Editing a nanobody against a Gp49 family protein

The target was a Gp49 family protein from Pseudomonadota.

Target sequence: MLNDQAVEQEIQEKGLTAPRVTVDHIFSMMNRVSFFFSQPAGTTSTFCHAYLDQKFYLATGHSACVSPENFDAELGRTIAERNVREQVSKRLWELEGYRLYAQLNGEKPIT

Starting nanobody, numbered sequentially rather than by an antibody scheme: EVQLVESGGGLVQAGGSLRLSCVASGILASLDIAAWYRQPPGNERDWVATILNDRTDYADSVKGRFTVSRDNAKNTLYLQMNSLEPEDTATYYCWDYLNNIWGQGTLVTVSS

All structures and binding effects described here, however plausible, were computed and not measured.

Step 1, T56I in the binder's CDR2, was predicted to impair binding. Thr56 had hydrogen bonded through its backbone to target Asp4 and through its side chain to the backbone of target Gln5. Isoleucine lacks the hydroxyl for the latter bond, but the variant could not be placed reliably, so the cause remained uncertain. The starting design was retained.

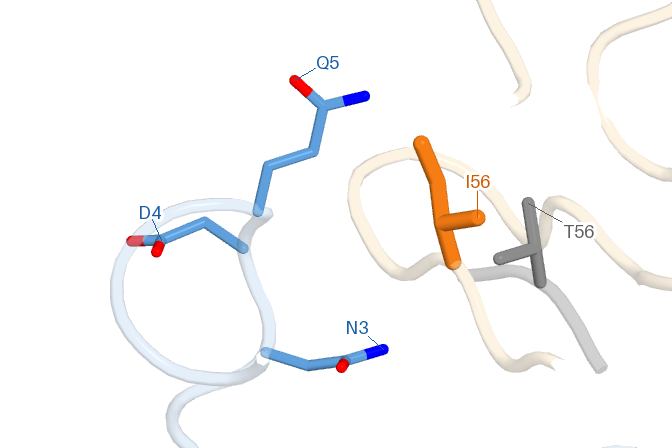
T56I beside target Asn3, Asp4 and Gln5, with the old side chain gray, the new one orange and target residues blue. Each close-up shows one of several predicted models, with close polar atoms joined by dashes; the text follows the consensus of the predictions, so the two can differ.

Step 2, Y97W in CDR3, was predicted to improve binding. Tyr97 had rested against target Met30 and Arg85, with a backbone hydrogen bond to the arginine. Tryptophan kept these contacts and also reached target Phe27 and Val88, suggesting that its larger ring covered more of this mostly nonpolar surface. Binder Tyr37 and Trp95 also engaged target Asn31, and binder Leu52 met target Val23. This became the best design so far.

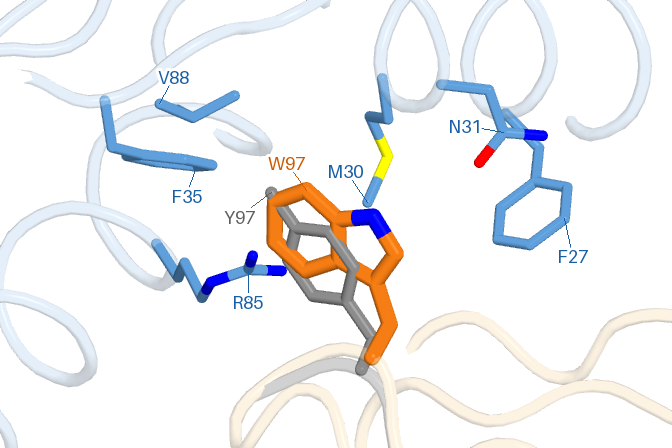
Y97W among target Phe27, Met30, Arg85 and Val88.

Step 3, L98N in CDR3, was disfavored by the calculation. Leu98 had lain against target Arg85 and Glu86, whereas asparagine only grazed that helix. Binder Trp97 also lost target Phe27, and the contacts with target Asn31 disappeared, so the cost may have come partly from these neighbors. Leucine stayed.

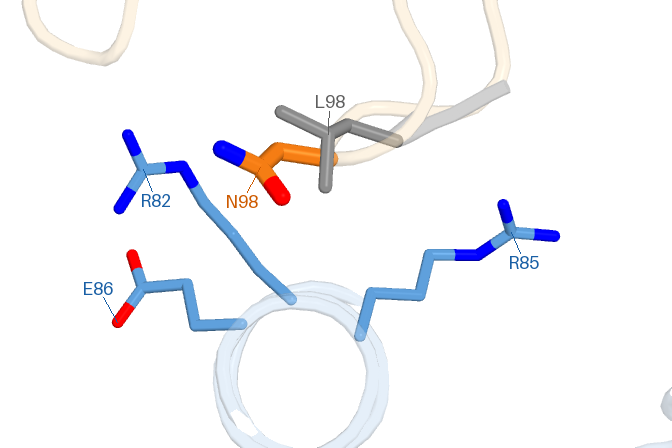
L98N beside target Arg82, Arg85 and Glu86.

Step 4, L98Q, was expected to give a much weaker binder. Glutamine leaned on target Arg82 instead of Arg85 and Glu86, and binder Trp97 again lost target Phe27. Charged side chains have nonpolar stems, which leucine probably covered better than a polar amide could. The edit was dropped.

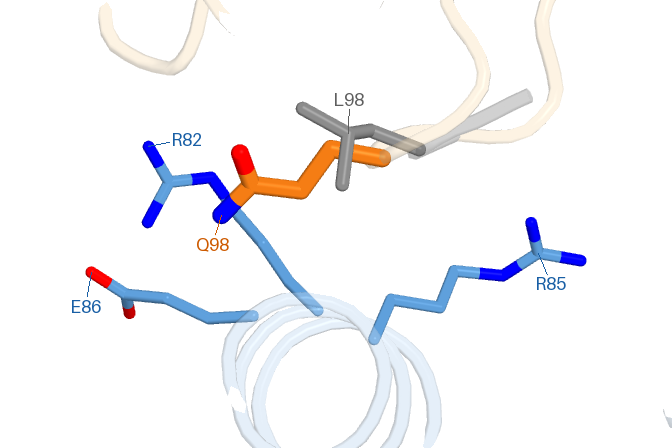
L98Q with target Arg82, Arg85 and Glu86.

Step 5 combined L52Q and W97F and was predicted to be very damaging. Binder Gln52 traded packing against target Val23 for a hydrogen bond to target Ser89, while binder Phe97 kept most of the tryptophan's partners. The nanobody shifted, however, and its Ile33 and Ala35 lost target Met30 and Phe27, respectively. Poorer nonpolar packing was a plausible cause, though neither edit could be blamed alone. Both were discarded.

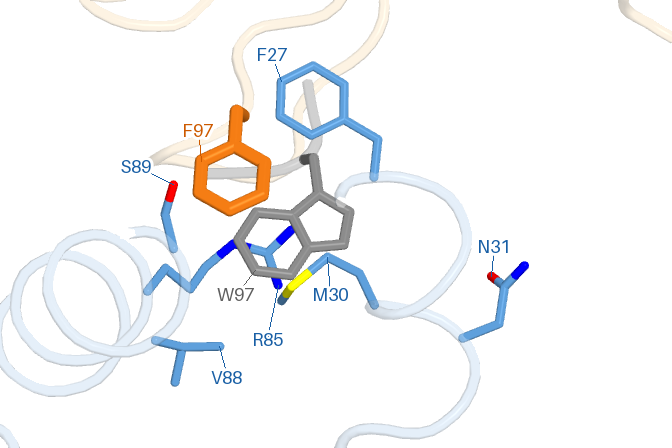
W97F among target Phe27, Met30, Arg85, Val88 and Ser89.

Step 6, L28F with L98I, was predicted to be tolerated, with no clear gain. In CDR1, Phe28 gave up a backbone hydrogen bond to target Arg82 and instead lay against target Leu75, Thr78 and Arg82. Binder Ile98 preserved leucine's contacts and added target Arg82. The extra packing may have merely offset the lost bond, and the pair was not adopted.

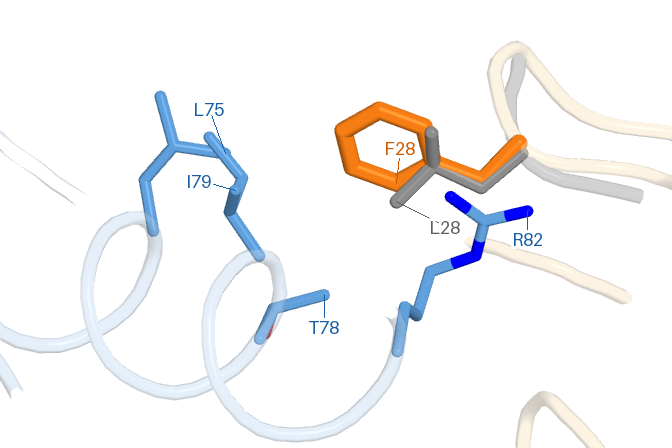
L28F near target Leu75, Thr78, Ile79 and Arg82.

Step 7, L28V with N100E, was expected to hurt binding greatly. Binder Val28 kept the backbone bond to target Arg82. Binder Glu100 formed a salt bridge with target Arg85 but also sat near the negative charge of target Glu81. That repulsion, together with lost contacts to target Asn31 and between binder Trp97 and target Phe27, may have outweighed the bridge. Neither edit was kept.

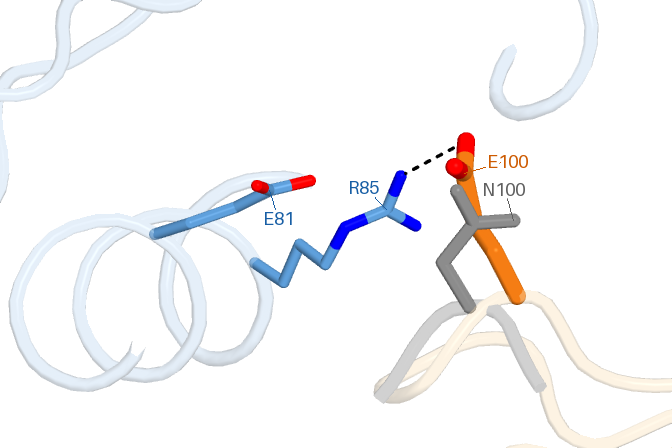
N100E beside target Glu81 and Arg85.

Step 8, L52I with T56H in CDR2, was favored by the calculation. The contacts did not explain why: binder position 52 packed against target Val23 both before and after, and position 56 only brushed it in either form. Both edits joined Y97W in the best design so far.

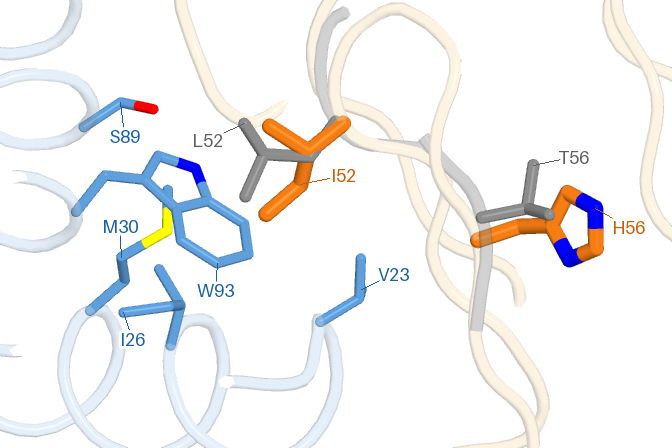
L52I and T56H with target Val23, Ile26, Met30, Ser89 and Trp93.

Step 9, I33F with N99M, was predicted to impair binding severely. Binder Ile33 had touched target Met30, but phenylalanine lay against target Glu86 and Ser89 instead. Binder Met99 replaced a hydrogen bond to target Arg82 with packing against that residue and Thr78. Moving a nonpolar CDR1 side chain onto polar neighbors may have been costly, though the edits were not tested separately. Both were rejected.

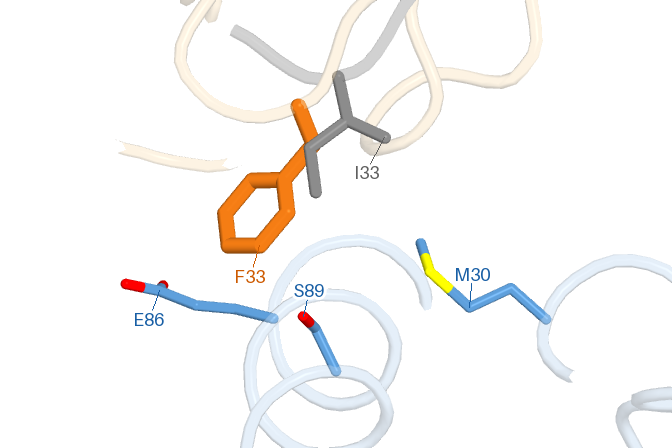
I33F near target Met30, Glu86 and Ser89.

Step 10, L28N with S30T in CDR1, was expected to make little difference. Binder Asn28 turned a glancing contact with target Arg82 into packing and a backbone hydrogen bond, while Thr30, like the serine before it, hardly reached that arginine. Binder Ile33 lost target Met30, perhaps canceling any gain. The best design so far was unchanged.

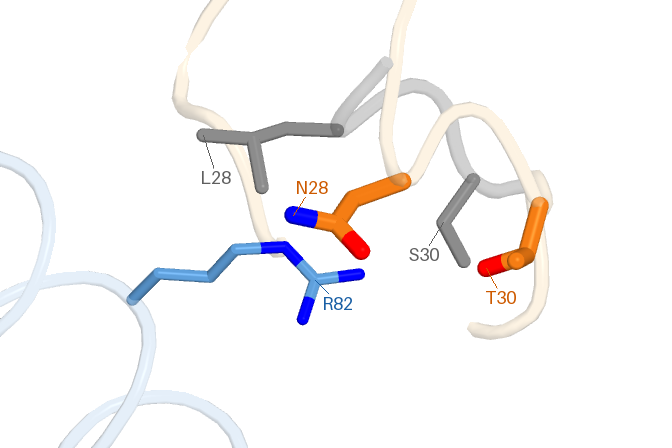
L28N and S30T near target Arg82, with the old binder laid onto the new pose.

Step 11, R55G in CDR2, was predicted to be tolerated. Removing the arginine cost its contact with target Trp93, and glycine only skimmed target Val23. Binder Ile52 meanwhile gained target Ile26 and Met30, which may have compensated. With no net benefit, the edit was left out.

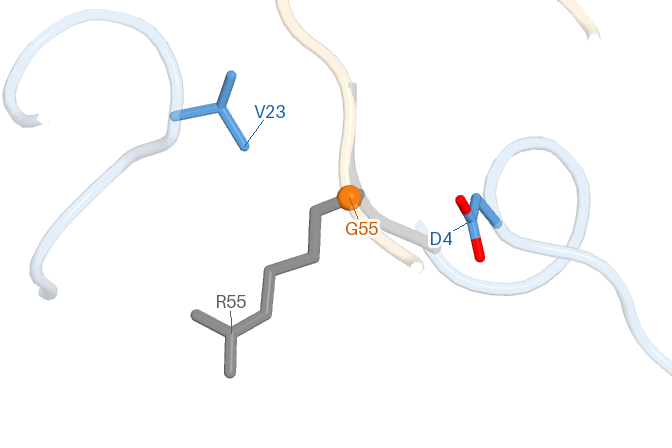
R55G near target Asp4 and Val23, with the old binder laid onto the new pose.

Step 12, N100Q in CDR3, was expected to yield a weaker binder. Both amides packed against target Arg85, but with the longer one, binder Tyr37 and Trp95 lost target Phe27, and Tyr37 lost its hydrogen bond to target Asn31. The harm therefore seemed indirect, and asparagine was retained.

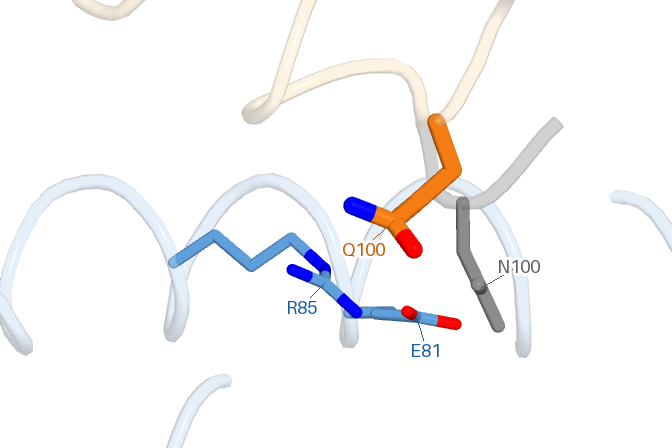
N100Q beside target Glu81 and Arg85.

Step 13, L98D, was strongly disfavored by the calculation. Leucine's packing against target Arg85 and Glu86 vanished, and the new carboxylate sat close to that same glutamate. The edit probably paid both for lost surface and for repulsion, and it was discarded.

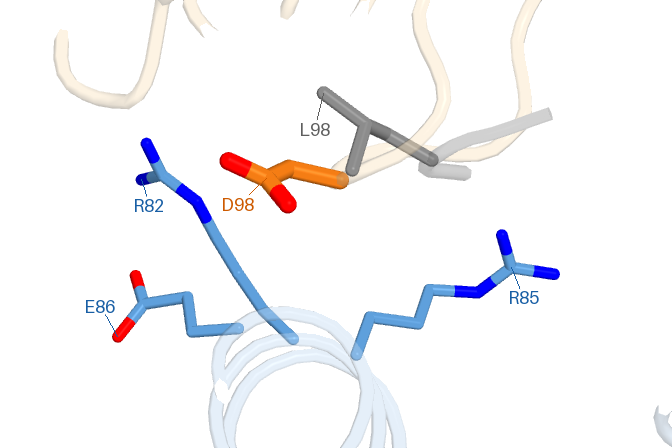
L98D with target Arg82, Arg85 and Glu86.

Step 14, H56F with N99I, was predicted to leave binding about the same. Binder Phe56 leaned on target Asp4, where histidine had made almost no contact with the target, and binder Ile99 exchanged the hydrogen bond to target Arg82 for packing against it. These modest nonpolar contacts apparently added little overall, so neither edit was carried forward.

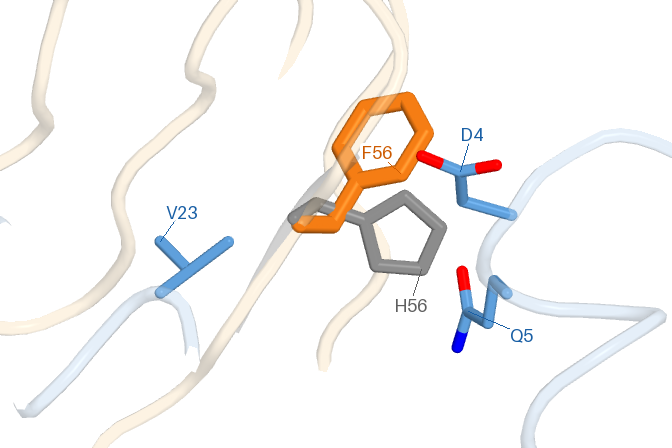
H56F near target Asp4, Gln5 and Val23, with the old binder laid onto the new pose.

Step 15, Y58V with N99W, was predicted to be advantageous. Binder position 58 had no lasting contact with the target in either form. Binder Trp99 gave up the hydrogen bond to target Arg82 and spread across target Thr78, Ile79 and Arg82. Elsewhere, binder Ile52 gained target Ile26, while binder Ile33 lost target Met30. A broad ring covering a turn of helix was a plausible source of the gain, but a contribution from Y58V could not be excluded. Both edits entered the best design so far.

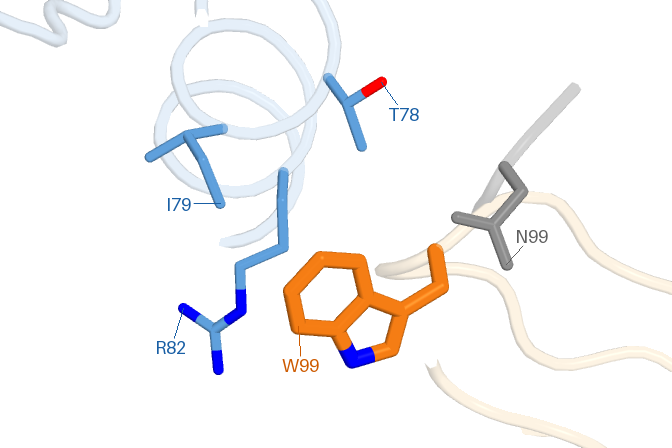
N99W beside target Thr78, Ile79 and Arg82.

Step 16, I52E, was expected to produce a far weaker binder. Isoleucine had nestled against target Val23 and Ile26, whereas glutamate left them to hydrogen bond with target Ser89 and Trp93. The new bonds probably could not repay the lost nonpolar packing and the cost of drawing a charge out of water. Isoleucine stayed.

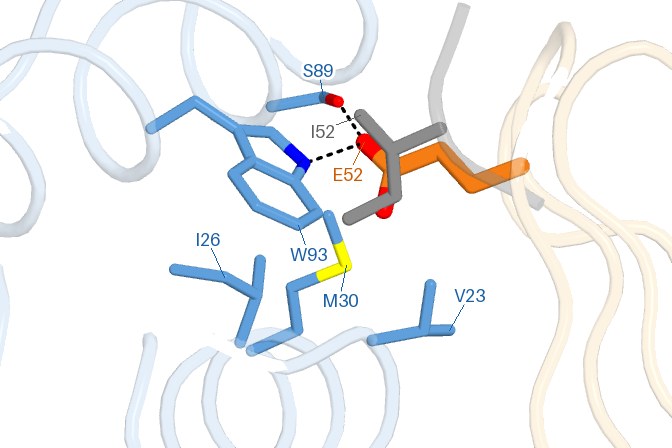
I52E among target Val23, Ile26, Ser89 and Trp93.

Step 17 tried L98N again, and this time it was predicted to be tolerated. Leucine had touched target Arg82, Arg85 and Glu86, while asparagine kept only Glu86 but hydrogen bonded to its backbone. Unlike in step 3, no contacts were lost elsewhere, suggesting that the effect of this edit depended on the surrounding design. It offered no gain and was not kept.

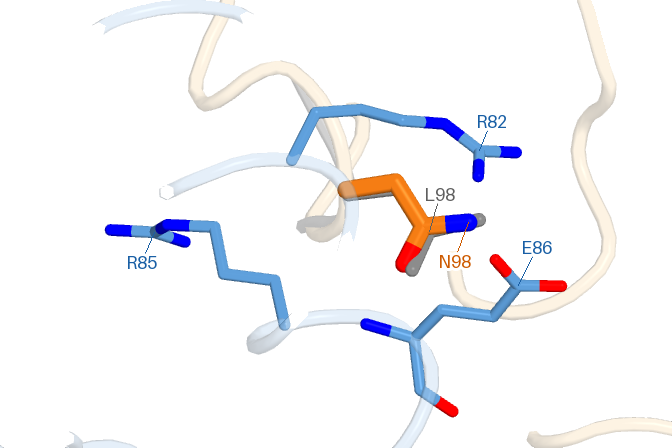
L98N near target Arg82, Arg85 and Glu86.

Step 18, T50V with W97Y, was expected neither to help nor to hurt. Binder Val50 kept target Phe27 but lost Val23. Binder Tyr97 held on to target Met30 and Arg85 but lost target Phe35 and the side-chain hydrogen bond to the arginine's backbone. New contacts from binder Ile52 to target Phe27 and from binder Arg55 to target Val23 may have made up the difference. The pair was set aside.

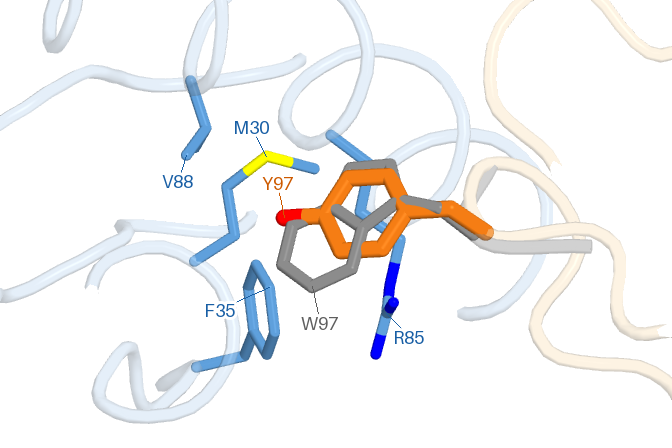
W97Y among target Met30, Phe35, Arg85 and Val88.

Step 19, D54G with L98F, was predicted to be highly damaging. Binder Asp54 had touched target Asp4 despite their like charges, and binder Leu98 had covered target Arg82, Arg85 and Glu86. No dependable arrangement emerged for the variant, so contacts could not explain the loss or assign it to either edit. Both were dropped.

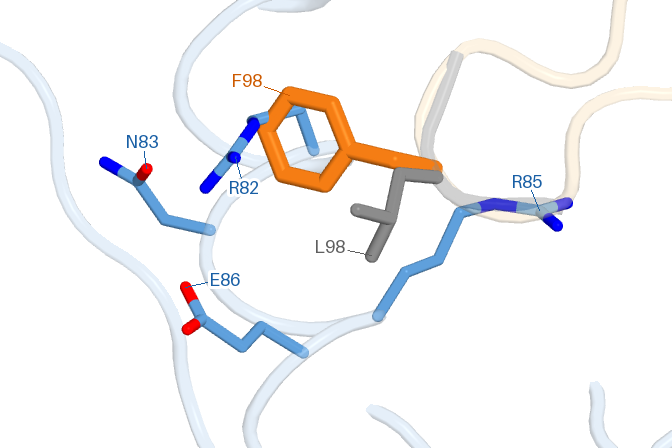
L98F near target Arg82, Asn83, Arg85 and Glu86, with the variant laid onto the earlier design's pose.

The best design overall came from step 15 and carried L52I, T56H, Y58V, Y97W and N99W. It was expected to be a much stronger binder than the starting nanobody, and its interface was modeled with moderate confidence.

Final sequence: EVQLVESGGGLVQAGGSLRLSCVASGILASLDIAAWYRQPPGNERDWVATIINDRHDVADSVKGRFTVSRDNAKNTLYLQMNSLEPEDTATYYCWDWLWNIWGQGTLVTVSS

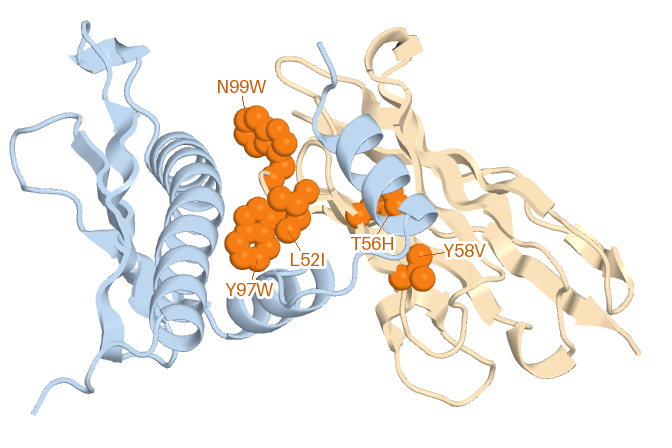
The whole final complex, with the target pale blue, the binder pale orange and side chains that differ from the start as orange spheres.

The predictions favored a binder that covered two regions of this target. One was the nonpolar helix face bearing target Val23, Ile26, Phe27 and Met30. Binder Ala35, Tyr37, Trp47, Thr50 and Trp95 gathered around that phenylalanine, while binder Asp57 held target Val23 and Asp24. Here the calculation preferred an aliphatic side chain such as isoleucine at binder position 52. A large aromatic at position 97 linked this face to the second region, with tryptophan beating tyrosine as a single edit, although tyrosine was tolerated later alongside T50V.

The second region was the helical stretch from target Thr78 to Glu86. There the favored design offered a broad tryptophan ring at binder position 99, leucine at 98 and the short amide of asparagine at 100. The calculation disfavored glutamine or aspartate at 98, glutamine at 100 and, in the starting design, isoleucine at 56. More generally, it went against designs that placed an acid near target Glu81 or Glu86, or that traded nonpolar packing at binder position 52 for hydrogen bonds.